The target is a DUF2087 domain-containing protein from an unclassified Chloroflexota bacterium.

Target sequence: MARLAPTPEEAKTLRSYLVDGRLTTIPAHEKKRRIVLRFLLERVFTEDRDYPEKEVNQRLALFHPDVASLRRYLVDGGHADREGGTYRRRGFRPEAPPTGT

Starting antibody Fv, numbered sequentially along each chain: VH: DVQLQESGPSLVKPSQTLSLTCSVTGDSITSDLWSWIRKFPGNRLEYMGYVASIGLAIYNPSLKSRISITRDTSKNQYYLDLNSVTTEDTATYYCANFDLDYWGQGTLVTVSA VL: DIVLTQSPATLSVTPGNSVSLSCRASQSIRDNLHWYQQKSHESPRLLIKYASERMSGIPSRFRGRGRGTRFRLSINSVETEDFGMYFCQQEHGAVFTFGGGTKLEIK

Structure prediction before any mutation:
């Protein structure tokens, strides 16, 4: 499994919100929140498979106890799909964005 | 299957600490997050909070300075401590998993002088 | 705090008829609304997650719908075993809250 290195701006954001490998808070600003959620996505959904919600909760809780909000942000932000109590990561590796329209 | 059972005193005096134990069987408490909920006379439910696998917890702000939820993985138990109780804390107390699809039977705790 | 308002407080119905229970949220909670049944002397039972996802073993006569601030639980052809309390609960933020409940009773 491969992870993309953060840009310098992304790395600065992650340093602001991660202390000893845990989130101090979930960012309120959408741009910063997306960076944090991508960081979590790569560490929670480490395999290309379905994850039951109970497993997702346990993995997210290693980073911050508000797992309900994190799950909601992951789905609403298009990072993961939820179906019937299971979660699946979208795009196991980042792809070039589609040509703009 | 997962089973939960509350235990503790049924009567607590005002100003004392209400302490309850939830015993979990059929699963390890490290495999889920674990909640406390209470039902007041008149059928009002209040979510009190939960504890995660590393011992980090989220509490209802209405209880924030009075509540502690902890766990002991070696006993497969988790605990509720509610400090400085008043008669308004009289309720049936339930333990449950985070998803609230497994509940204990509930235990009535009366706070009375 | 997100307040959930359930109506009606009491709903009387003859078995075989259909009913609809209402839950309104004080702010948008998207689909983060769950429904529970509690019969006398029993613990609450989760019926529906995320507004419309029926839990395993829940009869198909239970249907949930809604998004945002307005949610409904429908029970098609009520059976005698369905009488009891019904609660909605939100899981939108860190602080979960329950509605005040609807008592479903025999007419």
């Amino acid at each position: 499994m491969a992870r993309l290195a953060p840009t310098p701006e992304e790395a600065k954001t992650l340093r602001s919100y991660l202390v000893d490998g845990r989130l101090t808070t979930i960012p309120a600003h959408e741009k910063k929140r997306r960076i944090v959620l991508r960081f979590l996505l790569e560490r929670v959904f480490t395999e290309d498979r379905d994850y039951p919600e109970k497993e997702v909760n346990q993995r997210l809780a290693l980073f911050h106890p508000d797992v309900a909000s994190l799950r909601r942000y992951l789905v609403d932000g298009g990072h993961a799909d939820r179906e019937g109590g299971t979660y699946r990561r979208r795009g196991f590796r980042p792809e070039a964005p589609p040509t703009g329209t | 299957d997962v089973q939960l059972q509350e235990s503790g005193p049924s009567l607590v005096k005002p100003s004392q600490t209400l302490s309850l134990t939830c015993s979990v069987t059929g699963d390890s408490i490290t495999s889920d997050l674990w909640s406390w909920i209470r039902k007041f006379p008149g059928n009002r439910l209040e979510y009190m909070g939960y504890v995660a696998s590393i011992g980090l917890a989220i509490y209802n702000p209405s209880l924030k300075s009075r509540i502690s939820i902890t766990r002991d993985t070696s006993k497969n138990q988790y605990y509720l401590d509610l400090n400085s109780v008043t008669t308004e804390d009289t309720a049936t107390y339930y333990c449950a998993n985070f998803d609230l699809d497994y509940w204990g039977q509930g235990t009535l705790v009366t706070v009375s002088a | 705090d997100i307040v959930l308002t359930q109506s009606p407080a009491t709903l009387s119905v003859t078995p075989g008829n259909s009913v609809s229970l209402s839950c309104r949220a004080s702010q948008s909670i998207r689909d983060n609304l769950h429904w529970y049944q509690q019969k006398s002397h029993e613990s609450p039972r989760l019926l529906i997650k995320y507004a419309s996802e029926r839990m395993s073993g829940i009869p198909s006569r239970f249907r949930g719908r809604g998004r945002g601030t307005r949610f409904r639980l429908s029970i098609n052809s009520v059976e005698t075993e369905d009488f009891g309390m019904y609660f909605c609960q939100q899981e939108h933020g860190a602080v979960f809250t329950f509605g005040g409940g609807t008592k479903l009773e025999i007419k």

All structures and binding effects here are computed predictions, not experimental measurements.

## Design 1: heavy-chain D32E

Q: Heavy-chain Asp32 packs against and forms a salt bridge with target Lys54, and makes a backbone hydrogen bond with target Gln58. Would D32E strengthen the antibody's grip?

A: No, the predicted grip weakens, and the starting sequence remains the working design. The variant cannot be placed reliably on the target. Glutamate keeps the charge, so its extra length may be the problem.

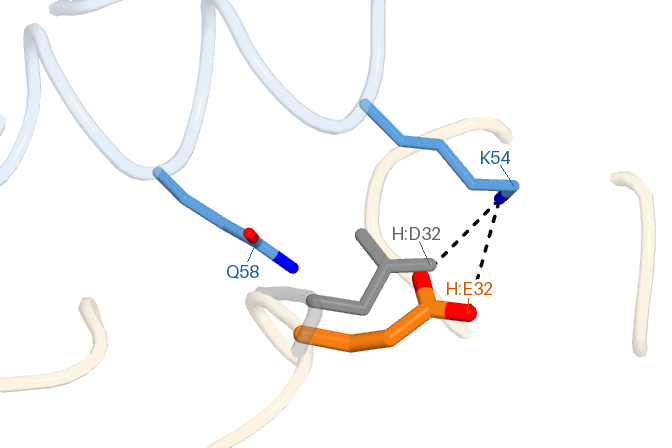
Heavy-chain D32E near target Lys54 and Gln58, with the old side chain gray, the new one orange and target residues blue. Each close-up shows one of several predicted models, with close polar atoms joined by dashes; the text follows the consensus of the predictions, so the two can differ.

## Design 2: heavy-chain S53T

Q: Heavy-chain Ser53 hydrogen-bonds to target Gln58. Is it correct to say that S53T outperforms the working design?

A: No, it is predicted to underperform, and its binding position is uncertain. Threonine retains a hydroxyl, but its added methyl may crowd the site or turn that hydroxyl away.

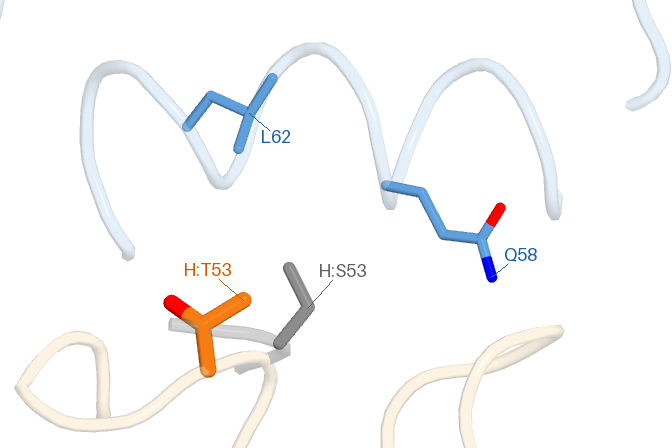
Heavy-chain S53T beside target Gln58 and Leu62.

## Design 3: heavy-chain A52T

Q: Heavy-chain Ala52 only grazes target Ala61. Does A52T strengthen binding?

A: Yes, modelled binding strengthens, and this becomes the working design. Thr52 rests against target Ala61 and Pro65, probably filling space that alanine leaves empty.

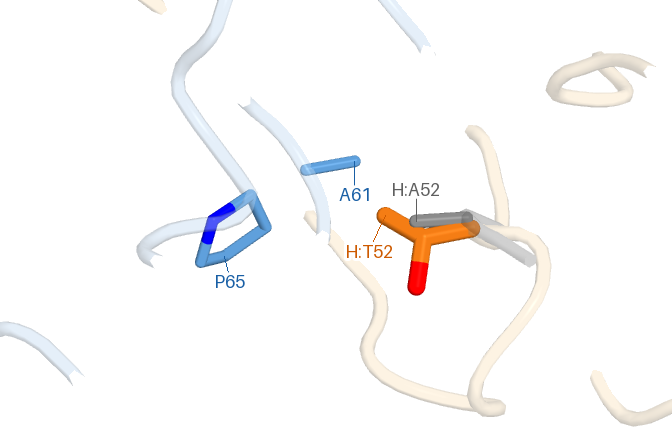
Heavy-chain A52T beside target Ala61 and Pro65.

## Design 4: heavy-chain D99Q

Q: Heavy-chain Asp99 forms a salt bridge with target Lys54 but lies near the negatively charged target Glu53. Is the D99Q variant a stronger or weaker binder than the working design?

A: Stronger, by prediction, and D99Q is carried forward. Gln99 just brushes target Glu53, Lys54 and Asn57. Meanwhile, heavy-chain Asp27 gains a salt bridge to that lysine and heavy-chain Asp32 loses one. Relief of the repulsion with target Glu53 likely outweighs the loss of Asp99's own bridge.

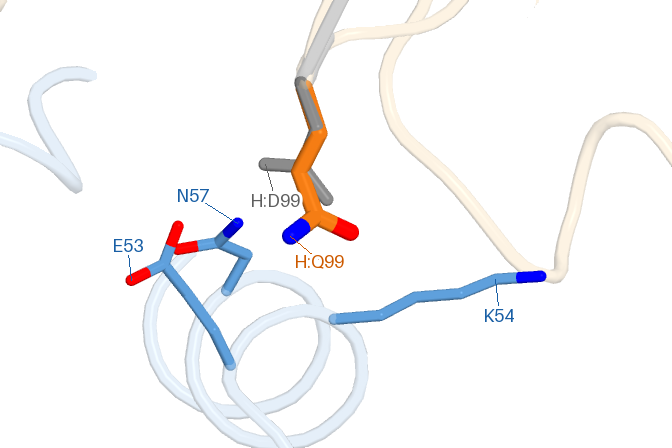
Heavy-chain D99Q near target Glu53, Lys54 and Asn57.

## Design 5: light-chain H92Y

Q: Light-chain His92 lies against target Arg72 and makes a backbone hydrogen bond with it. With H92Y, is binding tightened or loosened?

A: Seemingly neither in the prediction, so histidine stays. Tyrosine keeps both interactions, and its larger ring appears to add nothing.

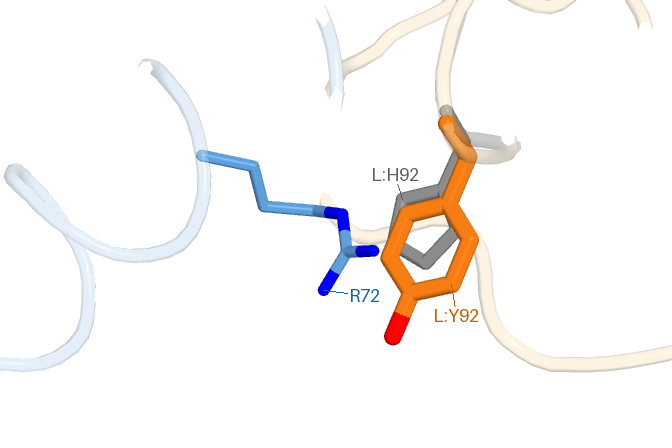
Light-chain H92Y beside target Arg72.

## Design 6: heavy-chain I54D

Q: Heavy-chain Ile54 packs against target Arg22 and Leu62. Relative to the working design, is the I54D variant a tighter or a looser binder?

A: Neither; computed affinity is about equal, and isoleucine is retained. Asp54 gives up the packing for a salt bridge with target Arg22, apparently an even trade.

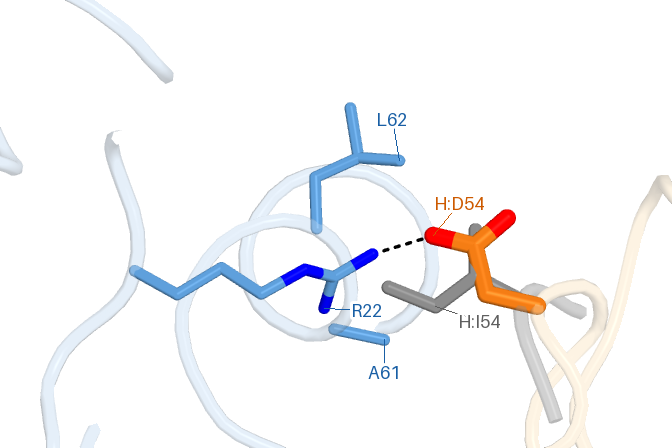
Heavy-chain I54D near target Arg22, Ala61 and Leu62.

## Design 7: heavy-chain L33I

Q: Heavy-chain Leu33 nestles among target Asn57, Gln58, Ala61 and Val67. Would L33I strengthen the grip?

A: No, predicted binding stays roughly where it was, and leucine remains. Ile33 still packs against target Asn57 and Val67, which may be enough for a hydrophobic side chain of the same size.

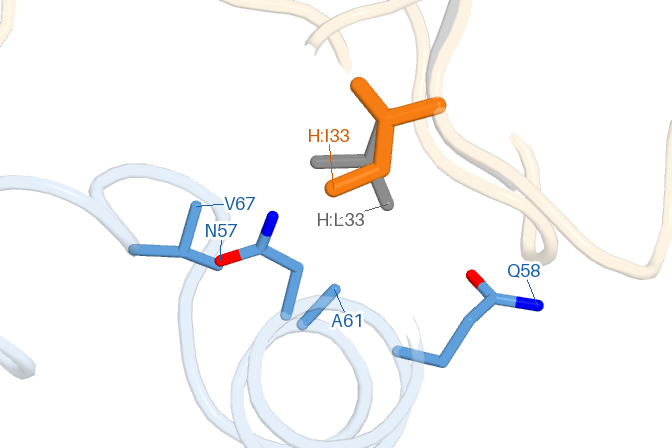
Heavy-chain L33I among target Asn57, Gln58, Ala61 and Val67.

## Design 8: heavy-chain F98L

Q: Heavy-chain Phe98 rests on target Asn57 and Val67. Is it correct to say that F98L outperforms the working design?

A: No, modelled performance is on par, and phenylalanine is kept. The smaller leucine hardly reaches either residue, suggesting that the ring's packing contributes little.

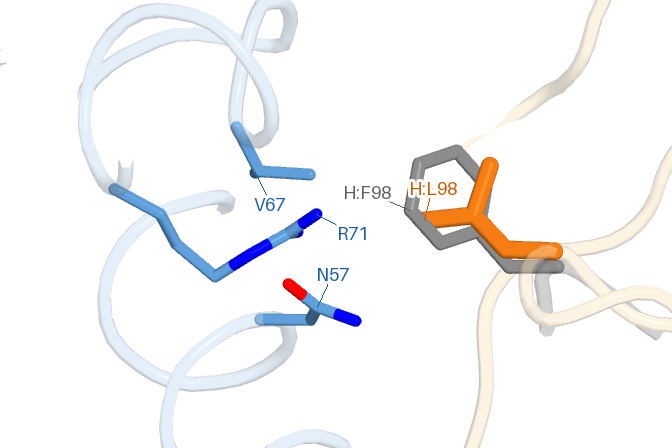
Heavy-chain F98L near target Asn57, Val67 and Arg71.

## Design 9: heavy-chain D32Q

Q: In the working design, heavy-chain Asp32 packs against target Lys54 without a salt bridge. Does D32Q strengthen binding?

A: No, predicted binding gets much weaker, with no dependable model of the complex, so aspartate stays. Both glutamine and the earlier glutamate are longer than aspartate, and glutamine also lacks the charge. A short acid may suit both the local fit and the nearby lysine.

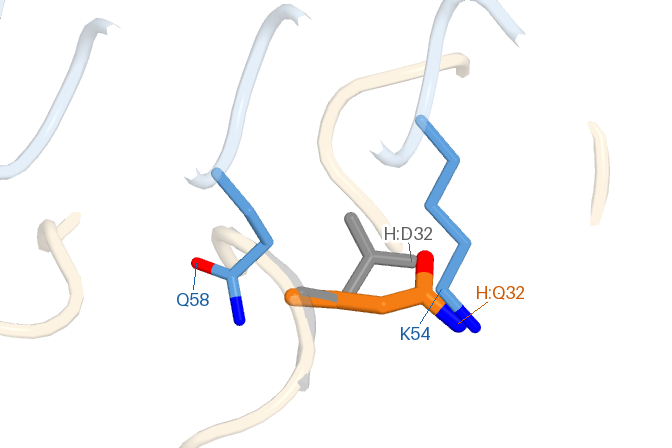
Heavy-chain D32Q laid onto the earlier design's pose, near target Lys54 and Gln58.

## Design 10: light-chain E91Q

Q: Light-chain Glu91 forms a salt bridge with target Arg71 while sitting near the like-charged target Glu53. Is the E91Q variant a stronger or weaker binder than the working design?

A: Far weaker, as modelled, and it is dropped. No convincing bound arrangement emerges. Glutamine has nearly the same shape but no charge, so the bridge probably matters much more than the repulsion.

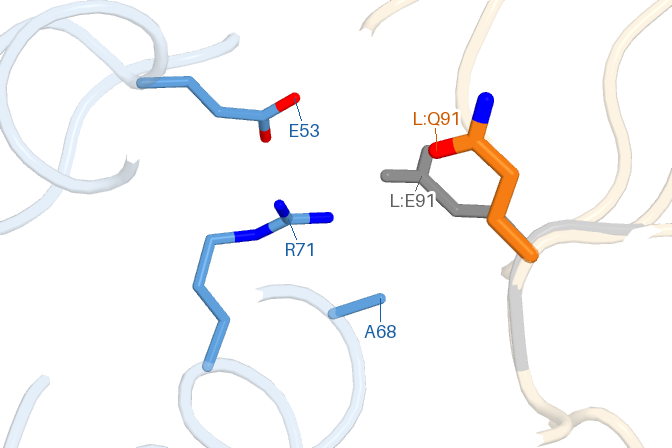
Light-chain E91Q laid onto the earlier design's pose, near target Glu53, Ala68 and Arg71.

## Design 11: light-chain H92Q

Q: Light-chain His92 meets target Arg72 through packing and a backbone hydrogen bond. With H92Q, is binding tightened or loosened?

A: Neither, by the look of the prediction, and histidine again stays. Glutamine preserves both contacts, as tyrosine does, so these seem to depend little on having a ring.

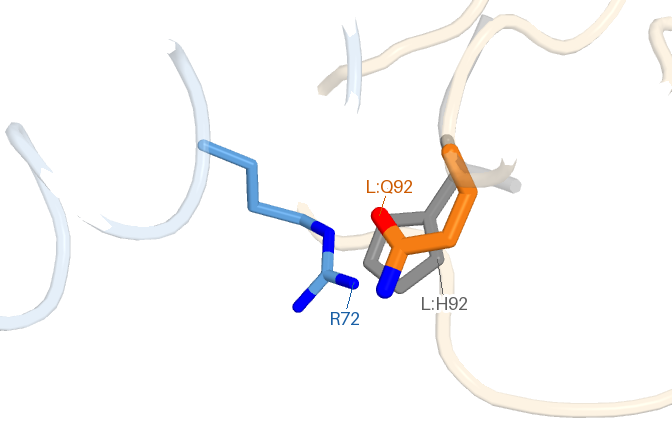
Light-chain H92Q beside target Arg72.

## Design 12: light-chain Y50W

Q: Light-chain Tyr50 hydrogen-bonds to target Glu53 and packs against both it and target Arg82. Relative to the working design, is the Y50W variant tighter or looser?

A: Neither; expected affinity is similar, and tyrosine is retained. Trp50 keeps the packing and extends it to target Gly84 and Gly85. However, the hydrogen bond disappears and light-chain Arg30 stops packing against target Asp76, so gains and losses may cancel.

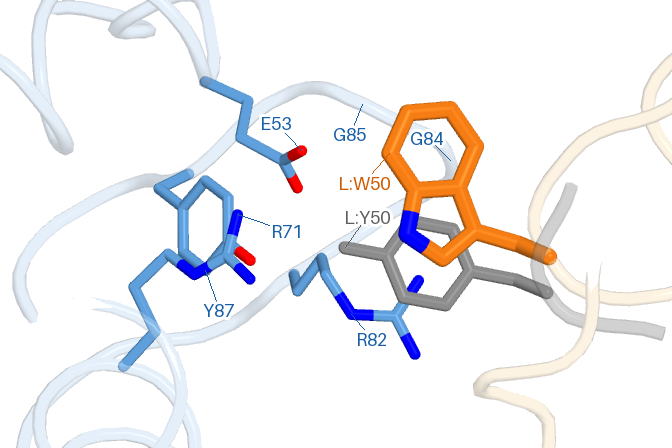
Light-chain Y50W near target Glu53, Arg82, Gly84 and Gly85.

## Design 13: heavy-chain L33R

Q: Heavy-chain Leu33 is in contact with target Asn57, Gln58, Ala61 and Val67. Would L33R strengthen the grip?

A: No, the predicted grip weakens sharply, and leucine stays. The variant has no trustworthy placement. This uncharged patch accepts leucine or isoleucine but probably cannot accommodate a long, charged side chain.

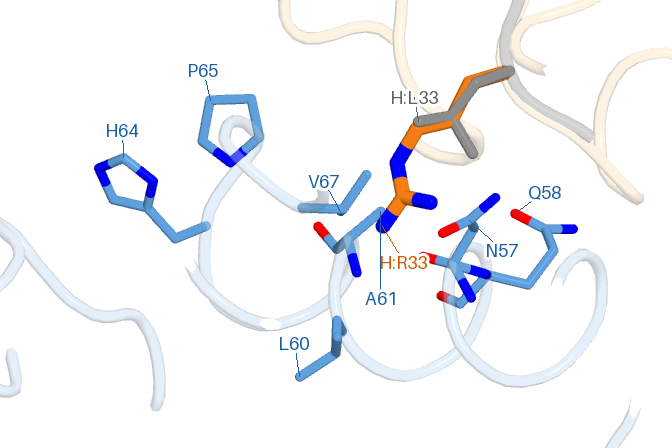
Heavy-chain L33R laid onto the earlier design's pose, among target Asn57, Gln58, Ala61 and Val67.

## Design 14: heavy-chain Y50L

Q: Heavy-chain Tyr50 leans on target Pro65 and hydrogen-bonds to its backbone. Is it correct to say that Y50L outperforms the working design?

A: No, computed binding is comparable, and tyrosine remains. Leu50 loses the hydrogen bond and only skims the proline. The contacts do not explain why this costs so little.

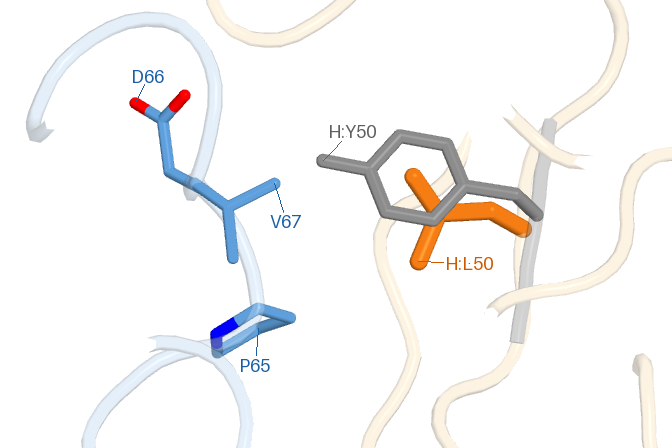
Heavy-chain Y50L near target Pro65, Asp66 and Val67.

## Design 15: heavy-chain T52Y

Q: Heavy-chain Thr52 sits against target Ala61 and Pro65. Does T52Y strengthen binding?

A: No, modelled binding gets far weaker, with no reliable bound structure, so threonine is kept. The space that threonine seems to fill better than alanine is likely too small for an aromatic ring.

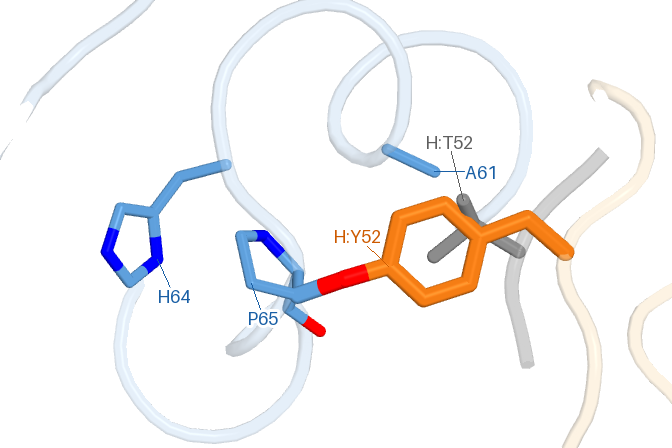
Heavy-chain T52Y near target Ala61, His64 and Pro65.

## Design 16: heavy-chain D27W

Q: Heavy-chain Asp27 forms a salt bridge with target Lys54. Is the D27W variant a stronger or weaker binder than the working design?

A: Weaker, according to the prediction, and aspartate stays. Trp27 packs against the lysine, but this apparently cannot replace the charge pairing.

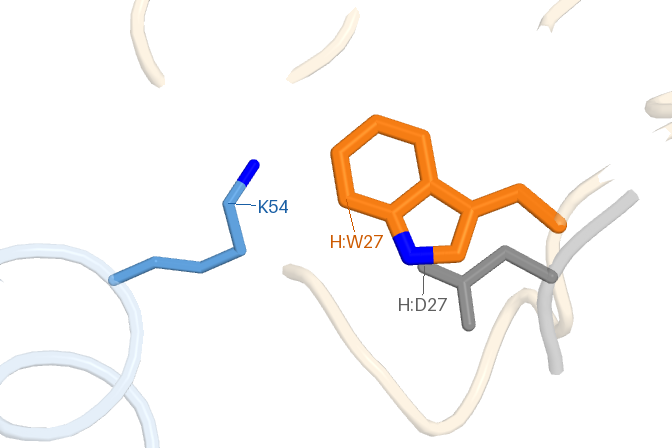
Heavy-chain D27W beside target Lys54.

## Design 17: light-chain E91D

Q: Light-chain Glu91 pairs with target Arg71, close to target Glu53. With E91D, is binding tightened or loosened?

A: Loosened, by the look of the model, so glutamate remains. Asp91 keeps both the salt bridge and the like-charged neighbor, so the contacts alone do not explain the loss. The shorter side chain may reach the arginine with poorer geometry.

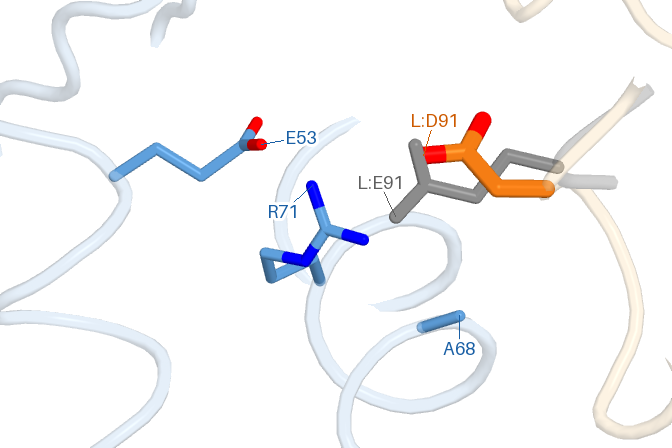
Light-chain E91D near target Glu53, Ala68 and Arg71.

## Design 18: light-chain R30G

Q: Light-chain Arg30 packs against target Asp76 and forms a salt bridge with it. Relative to the working design, is the R30G variant tighter or looser?

A: Tighter, by prediction, and it becomes the working design. Gly30 makes no lasting contact with the target, while light-chain Ala94 now packs against target Asp66. Glycine may let the light-chain loops settle more favorably, though the contacts do not establish the cause.

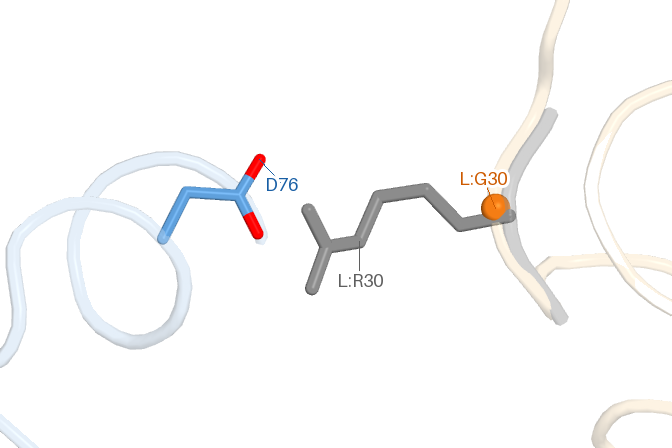
Light-chain R30G near target Asp76.

## The final design

The best design carries heavy-chain A52T and D99Q and light-chain R30G. It is predicted to bind far better than the starting antibody, with a confidently modelled interface in which heavy-chain Gln99 hydrogen-bonds to target Glu53.

Final sequence: VH: DVQLQESGPSLVKPSQTLSLTCSVTGDSITSDLWSWIRKFPGNRLEYMGYVTSIGLAIYNPSLKSRISITRDTSKNQYYLDLNSVTTEDTATYYCANFQLDYWGQGTLVTVSA VL: DIVLTQSPATLSVTPGNSVSLSCRASQSIGDNLHWYQQKSHESPRLLIKYASERMSGIPSRFRGRGRGTRFRLSINSVETEDFGMYFCQQEHGAVFTFGGGTKLEIK

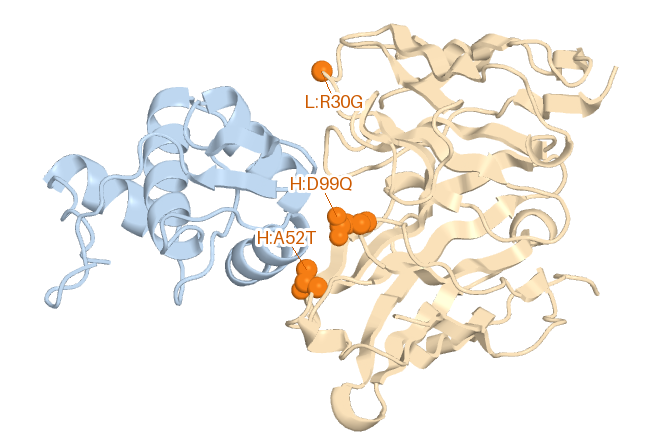
The whole final complex, with the target pale blue, the antibody pale orange and side chains that differ from the start as orange spheres.

## What this target wants from a binder

The predictions favor acids placed by the target's basic residues: light-chain Glu91 for target Arg71, and heavy-chain Asp27 and Asp32 for target Lys54. Length appears to matter along with charge, since swapping aspartate and glutamate at heavy-chain 32 or light-chain 91 lowers predicted binding. Near target Glu53, neutral glutamine is preferred to aspartate at heavy-chain 99.

Across the target surface from Asn57 to Val67, the models favor closely fitting, uncharged side chains: leucine or isoleucine at heavy-chain 33, threonine at 52 and serine at 53. They argue against arginine at 33, tyrosine at 52 and even threonine at 53.

Heavy-chain 50, 54 and 98 and light-chain 50 and 92 tolerate the substitutions tried, without predicted gain. Salt bridges are best judged individually: the predictions penalize removing the one to target Arg71, yet favor glycine at light-chain 30 over an arginine paired with target Asp76.